# A nanobody against a Fido domain-containing protein

A phenylalanine is the lone aromatic residue in a mostly helical site where aliphatic side chains lie among charged ones. The site belongs to the target, a Fido domain-containing protein from the PVC group, and the binder is a nanobody. All structures and binding outcomes here are computed, and none has been tested experimentally.

Target sequence: MEQPAFLTWELMVVLHRISLEEWGGIDGVRDRAGLESALGSAENVFFYGGGDLHEIAAAYAFHLAESQGFLDGNKRTAIACATTFLEFNGCIDHAEDLVLYDAMIAIARQEMDKAGLAAVLRAQFPRR

Starting nanobody: EVQLVESGGGLVQAGGSLRLSCVASGITSEIYFMAWYRQPPGNERDWVATIHRDRIYYADSVKGRFTVSRDNAKNTLYLQMNSLEPEDTATYYCWDLRRNIWGQGTLVTVSS

The predicted pose of the binder on its target:
């Protein structure tokens, strides 16, 4: 299986800026190491876990939100990263679905895990 | 293979205008996720603006003075720069975020 196009630090920062422009909030990084670790954790789903695109995307969303690495917009940035990763890797043309925000709330309340989020993403953003 | 080539840089007096172009060759789909960055002499690369799908986002330092547009028929991204200030002096780069490809840059020098 070919290696997916993974997110870079700079792309994540762009997505965070977009999130703040659309939803508001204070710009800033609280924990750079946490954000870097989150990006690496998603890549490890491919390299060490044998995970598919939706499992990698779920790991991006889960770990970025859990990191709390930005001052504001962590959940929305996590969603944007996951959906952009899927889009770059051929899963969807657009992502205007608010159901993902509710899933991130469920993650925060420990009512859903990464596997559950992967199932939501698989249902909402199928492969082409 | 995708390649990005910026052009339109040069020397301009403060208060002047320039239009930069970024021609993307080898693209088979429309431009939908690209950015302009700039690197002032001796400094780190700074974000200028991003186009994502049908939305355009600007750094606070350029809002109201710079405008991004695209021409998909020509695979070209534009940066219209008005009311230029000496602080705008930099090498300007376009970046294809999907493919993680940068252009070679075009130098803009704004004199007082």
């Amino acid at each position: 299986m070919e290696q997916p196009a993974f997110l870079t630090w700079e792309l994540m920062v762009v997505l965070h800026r977009i999130s703040l422009e659309e939803w508001g909030g204070i710009d800033g990084v609280r924990d750079r190491a946490g954000l870097e670790s989150a990006l690496g954790s998603a890549e490890n789903v491919f390299f060490y876990g044998g995970g598919d695109l939706h499992e990698i995307a779920a790991a991006y969303a889960f770990h970025l939100a859990e990191s709390q690495g930005f001052l504001d917009g962590n959940k929305r940035t996590a969603i944007a990263c996951a959906t952009t990763f899927l889009e770059f890797n051929g899963c969807i043309d657009h992502a205007e679905d608010l159901v993902l925000y509710d899933a991130m709330i469920a993650i925060a309340r420990q009512e859903m895990d990464k596997a559950g989020l992967a199932a939501v993403l698989r249902a909402q953003f199928p492969r082409r | 293979e995708v390649q990005l080539v910026e052009s339109g840089g040069g020397l301009v007096q403060a208060g002047g205008s320039l239009r930069l172009s970024c021609v993307a060759s080898g693209i088979t789909s429309e431009i939908y996720f690209m950015a302009w960055y700039r690197q002032p002499p001796g400094n780190e690369r700074d974000w200028v603006a991003t186009i994502h799908r049908d939305r355009i986002y600007y750094a606070d330092s350029v809002k109201g003075r710079f405008t991004v547009s695209r021409d998909n028929a020509k695979n070209t991204l534009y940066l219209q720069m008005n009311s230029l200030e000496p602080e705008d002096t930099a090498t300007y780069y376009c970046w294809d975020l999907r493919r993680n490809i940068w252009g070679q840059g075009t130098l803009v020098t704004v004199s007082s």

Numbering is sequential along each chain, without an antibody scheme. Each mutant is built on and compared with the template, the best design so far. Substitutions are always in the binder, and the residues they contact are the target's.

## The hydrophobic patch and its acidic rim

The first mutant makes Trp95Tyr and Leu97Ile in CDR3, where the tryptophan lies against Glu10 and Val14 and the leucine against Leu11 and Val14. It is predicted to bind worse. Ile97 keeps the leucine's partners, but Tyr95 loses Val14 and the binder's Tyr32 stops resting on Glu87, so looser packing may be responsible.

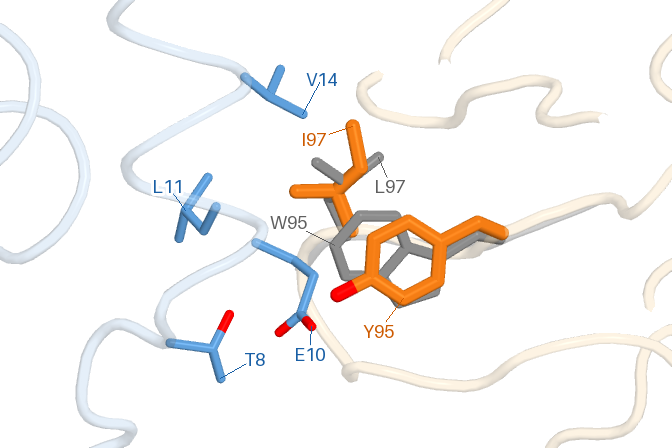
Trp95Tyr and Leu97Ile near target Thr8, Glu10, Leu11 and Val14, with old side chains gray, new ones orange and target residues blue. Each close-up shows one of several predicted models, with close polar atoms joined by dashes; the description keeps to bonds found in a majority of the models.

Leu97Ile next accompanies Thr50Gly, which removes a CDR2 side chain that grazes Val14. The pair is predicted to destabilize the complex severely. No reliable binding arrangement emerges, although glycine could plausibly loosen the strand facing the patch.

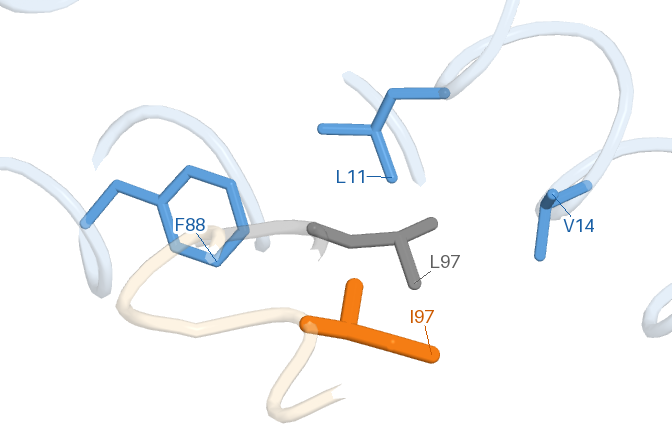
Leu97Ile beside target Leu11, Val14 and Phe88.

Arg55Tyr and Tyr58Asp alter CDR2, where the arginine forms a salt bridge with Glu22 and the tyrosine brushes Glu21. The predicted effect is negative. Tyr55 finds no lasting partner and Asp58 remains marginal, suggesting a cost from removing positive and adding negative charge beside glutamates.

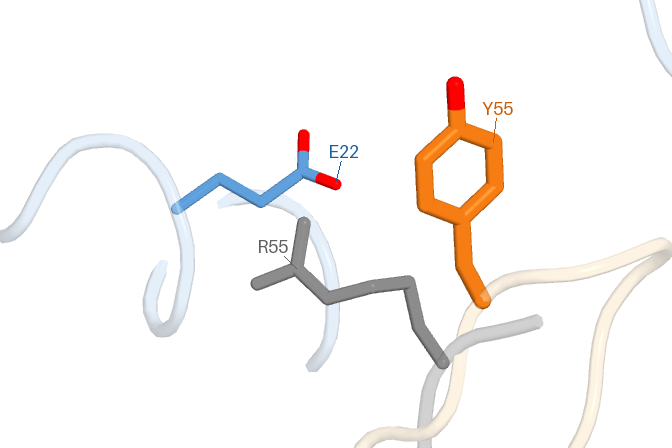
Arg55Tyr with target Glu22.

Phe33Arg and Leu97Asn replace a CDR1 ring touching Leu11, Val14, Leu15 and Phe88, and the leucine that shares Leu11 and Val14. Binding is predicted to weaken greatly. The mutant cannot be placed with confidence, probably because polar groups are costly to bury on this greasy surface.

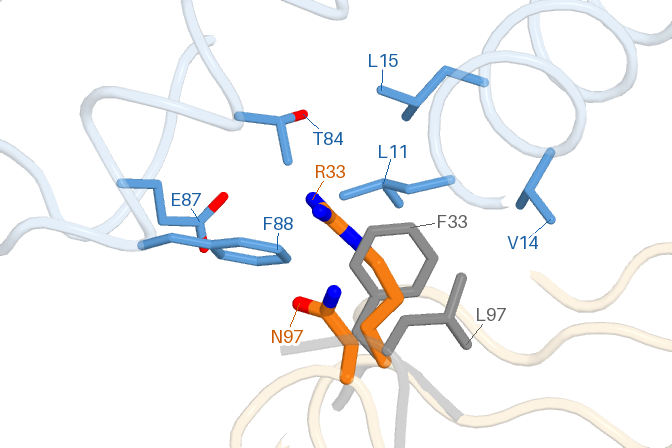
Phe33Arg and Leu97Asn, laid onto the earlier design's pose, with target Leu11, Val14, Leu15 and Phe88.

Arg55Tyr is then paired with Arg98Met, changing the partner of Glu22 and a CDR3 arginine resting on Phe88. This is predicted to be harmful. Met98 still meets Phe88, but the salt bridge disappears, as does the binder's Tyr32 packing against Glu87. Reduced charge complementarity is a possible cause.

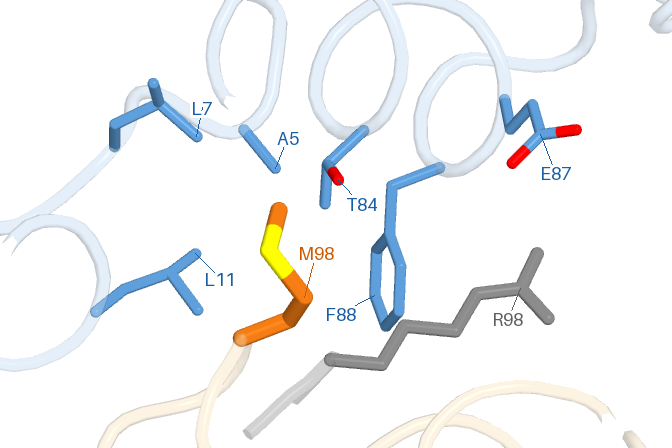
Arg98Met near target Ala5, Glu87 and Phe88.

Ile31Leu changes a CDR1 residue with no persistent target contact, while Trp95Met removes the ring from Glu10 and Val14. The mutant is predicted to bind far better and becomes the template. Neither new side chain holds a contact, and the binder's Asn100 now reaches Thr8, which hardly explains so large a gain.

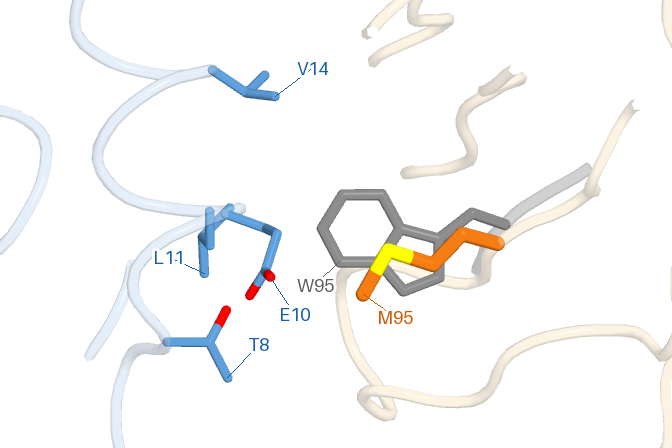
Trp95Met with target Thr8, Glu10, Leu11 and Val14.

## CDR2 and the neighbouring loops

Thr50Leu and His52Leu replace a threonine now resting on Val14 and a histidine skimming Ile18. Together they are predicted to stabilize the complex, and both are carried forward. Leu50 spans Leu11, Val14 and Ile18, while Leu52 lightly meets Leu15, Thr84 and Phe88, so fuller hydrophobic coverage is the likely benefit. The binder also shifts: its Asp46 pairs with Arg17, and its Arg55 takes over from Arg53 as the partner of Glu87.

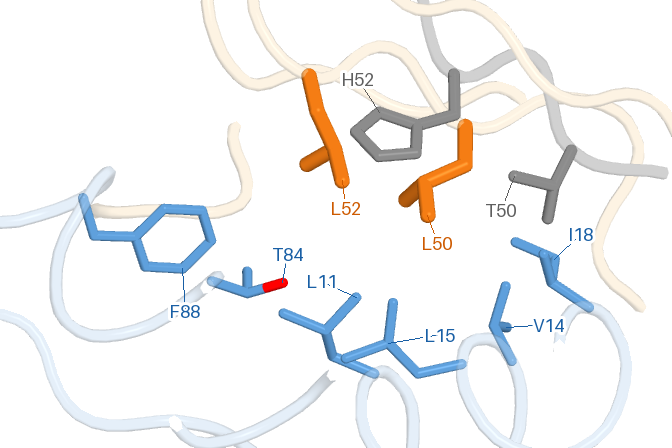
Thr50Leu and His52Leu among target Leu11, Val14, Leu15, Ile18 and Phe88.

Arg55Lys and Asn100Gln modify that Glu87 salt bridge and a faint CDR3 contact with Thr8. They are predicted to be harmless but bring no gain, and the template stands. Lys55 pairs with Asp93 instead and Gln100 settles against Thr8, so one ion pair may substitute for the other.

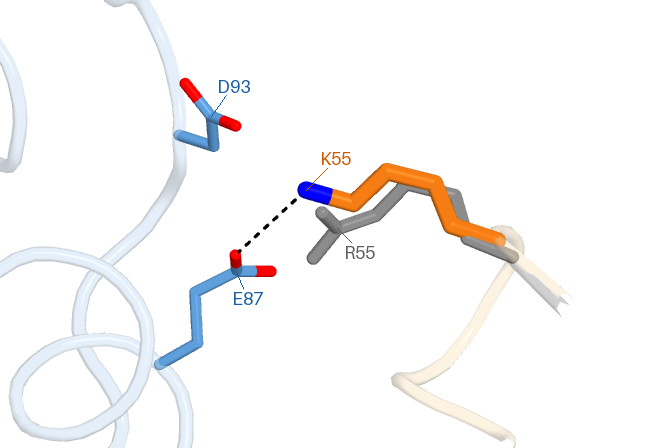
Arg55Lys with target Glu87 and Asp93.

At the same positions, facing Glu87 and Thr8, come Arg55Leu and Asn100Gly. The predicted effect is strongly negative. Neither residue engages the target, and comparison with the preceding mutant suggests that the ion pair, the Thr8 contact or both matter.

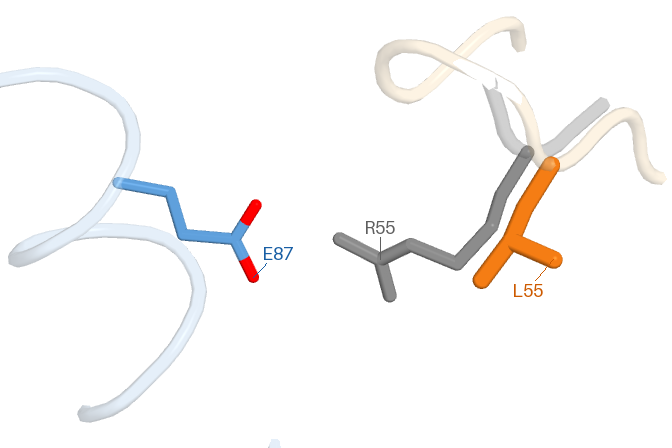
Arg55Leu with target Glu87.

Arg55Asp reverses the charge facing Glu87, and Arg98Gly removes a side chain that lies against Ala5 and Phe88 and hydrogen-bonds to the Phe88 backbone. This mutant is predicted to bind much worse. Its placement is uncertain, but charge repulsion and the missing arginine at 98 could both contribute.

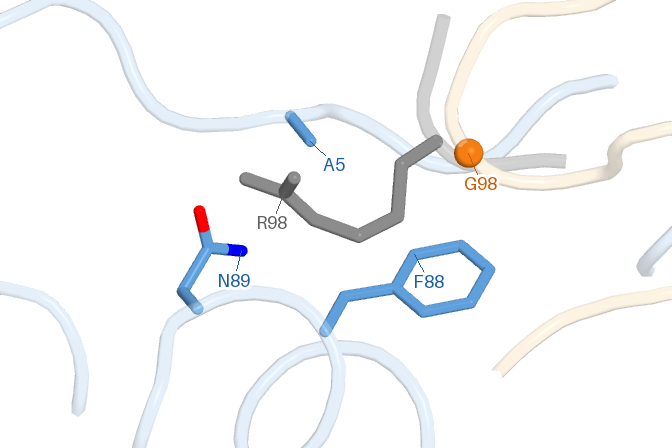
Arg98Gly near target Ala5, Phe88 and Asn89.

Phe33Thr shrinks the ring now covering Glu87 and Phe88, and Tyr57Phe removes the hydroxyl from a ring on Ile18. The pair is predicted to be very harmful. Phe57 keeps Ile18, but Thr33 reaches only Phe88, and that target residue loses its contact with Leu97 and its hydrogen bond with Arg98. Poorer enclosure of Phe88 may explain the decline.

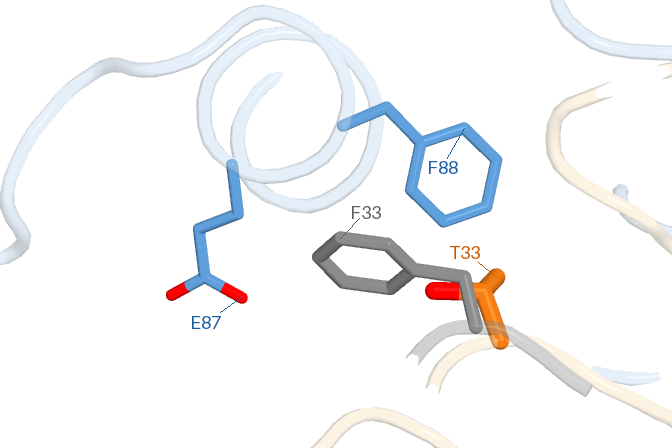
Phe33Thr with target Glu87 and Phe88.

Tyr58Asp and Asn100Ser affect residues that only graze Glu21 and Thr8, respectively. They are predicted to weaken binding. Both contacts remain faint and offer no clear explanation, though Asp58 adds negative charge near a glutamate.

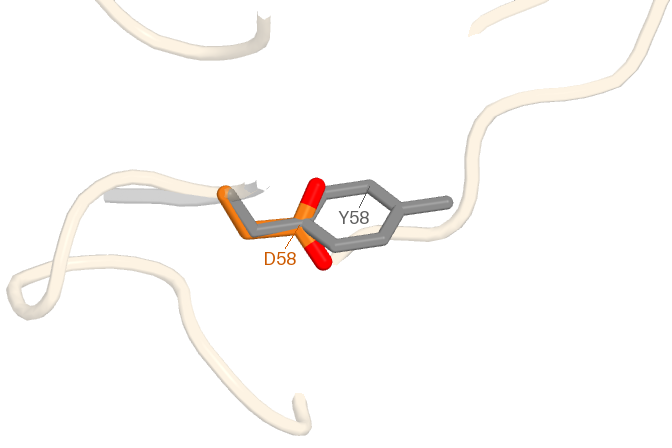
Tyr58Asp, with no target residue close enough to be drawn.

Leu52Thr and Tyr57Phe change the leucine bordering Leu15, Thr84 and Phe88, and the tyrosine on Ile18. A large destabilization is predicted. Phe57 again keeps Ile18, but Thr52 loses touch with the target, Leu50 leaves Leu11 and the Arg55 salt bridge breaks. Leu52 may help seat the loop, although the missing hydroxyl cannot be excluded as a cause.

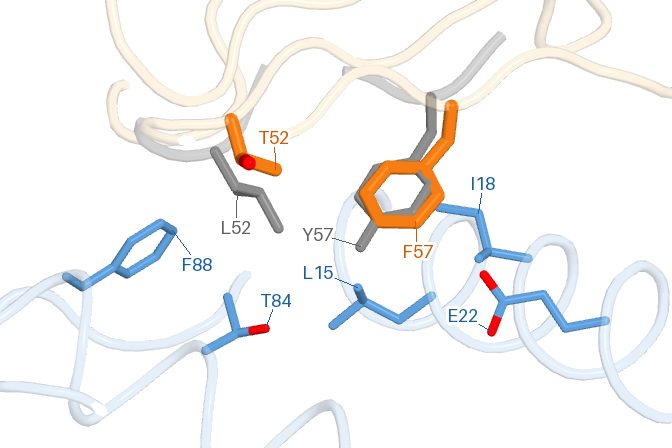
Leu52Thr and Tyr57Phe near target Leu15, Ile18, Thr84 and Phe88.

## The helix face from Glu10 to Glu21

Met95Trp restores the original residue where methionine has no stable partner, and Asn100Asp changes the residue brushing Thr8. The combination is predicted to be helpful and becomes the template. Trp95 lies against Glu10 and Leu11, Asp100 rests on Thr8, and the binder's Tyr37 and Leu97 gain Val14 and Leu11, respectively. Since tryptophan was removed in an earlier improvement, its value may depend on the shifted pose or the accompanying substitutions.

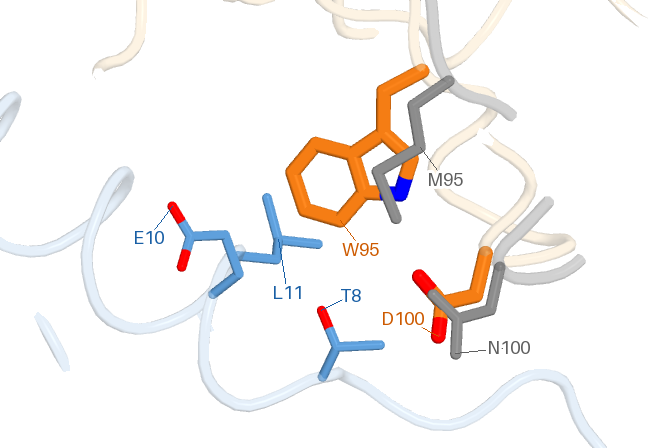
Met95Trp and Asn100Asp with target Thr8, Glu10 and Leu11.

Arg55Ile and Tyr57Asp replace the partner of Glu87 and the ring on Ile18. Binding is predicted to be far worse. Ile55 makes no sustained contact, Asp57 sits near the like-charged Glu21, and Leu50 loses Leu11 and Ile18. Electrostatics and packing probably both suffer.

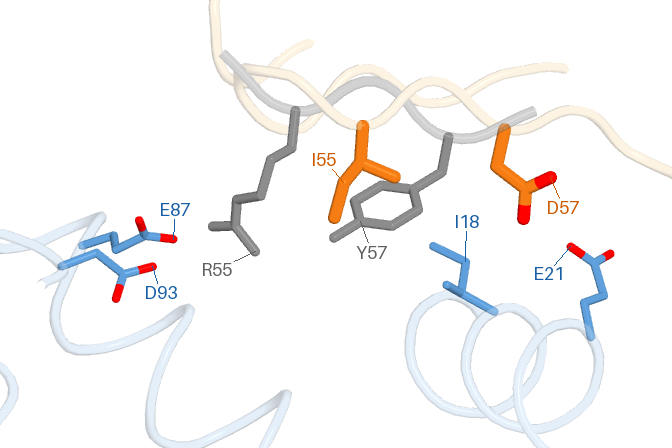
Arg55Ile and Tyr57Asp with target Ile18, Glu21, Glu87 and Asp93.

Leu50Tyr enlarges the residue spanning Leu11, Val14 and Ile18, while Arg98Lys changes the one bonded to the Phe88 backbone. The predicted effect is sharply negative. Lys98 preserves the bond and the Phe88 packing. Tyr50 hydrogen-bonds to Arg17 but leaves Leu11, and the binder's Trp47 loses Val14 and Ile18, which suggests crowding by the new ring.

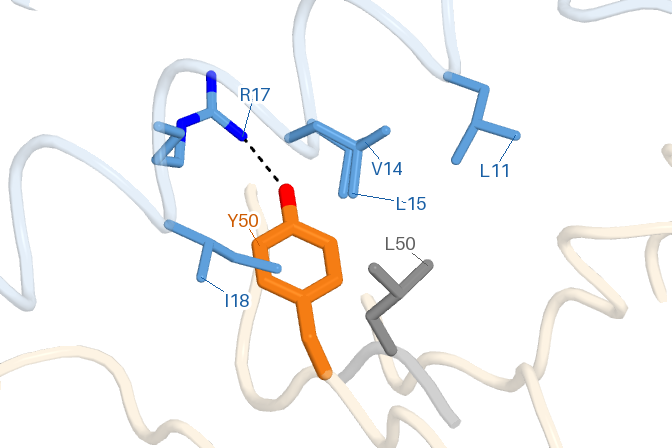
Leu50Tyr among target Leu11, Val14, Arg17 and Ile18.

Leu50Phe and Arg55Lys alter the same leucine and the arginine paired with Glu87. They are predicted to weaken binding greatly. Phe50 keeps the leucine's partners, yet Trp47 again loses Val14 and Ile18, consistent with a ring being too bulky here. Lys55 finds no salt bridge this time, so the cost may be shared.

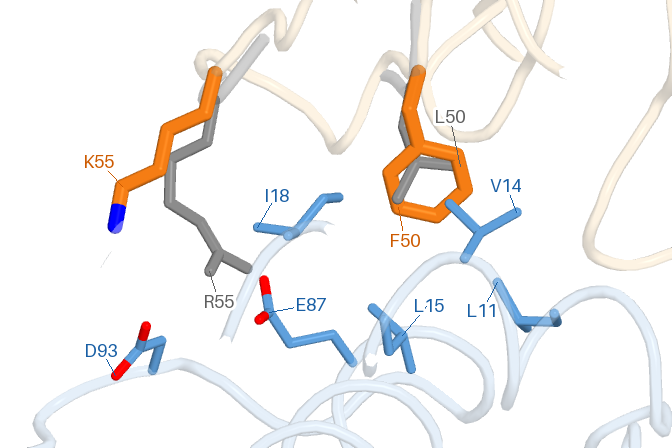
Leu50Phe and Arg55Lys near target Leu11, Val14, Ile18, Glu87 and Asp93.

## What the target asks of a binder

The best design overall carries Ile31Leu, Thr50Leu, His52Leu and Asn100Asp, with Trp95 restored. It is predicted to bind far better than the starting nanobody, through a confidently modelled interface.

Final nanobody: EVQLVESGGGLVQAGGSLRLSCVASGITSELYFMAWYRQPPGNERDWVALILRDRIYYADSVKGRFTVSRDNAKNTLYLQMNSLEPEDTATYYCWDLRRDIWGQGTLVTVSS

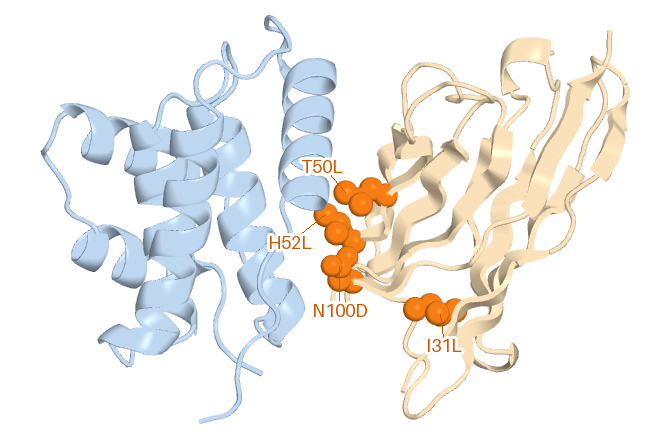
The final complex, with the target pale blue, the binder pale orange and side chains that differ from the start as orange spheres.

Because substitutions came in pairs, individual preferences remain inferences. The predictions favor close hydrophobic coverage of the target's Leu11, Val14, Ile18 and Phe88. On the binder, this means leucines at 50, 52 and 97, aromatic rings at 33 and 57, and framework support from Tyr37 and Trp47. In the final pose, Trp95 suits Glu10 and Leu11, and Asp100 suits Thr8.

Around this core, the predictions favor arginine at 55 for the target's Glu87, aspartate at 46 for its Arg17, and arginine at 98 to lie along Phe88 and bond to its backbone. They disfavor aromatic bulk or glycine at 50, small or polar replacements at 33, 52 and 97, loss of positive charge at 55, and added acids at 57 or 58 near the target's Glu21.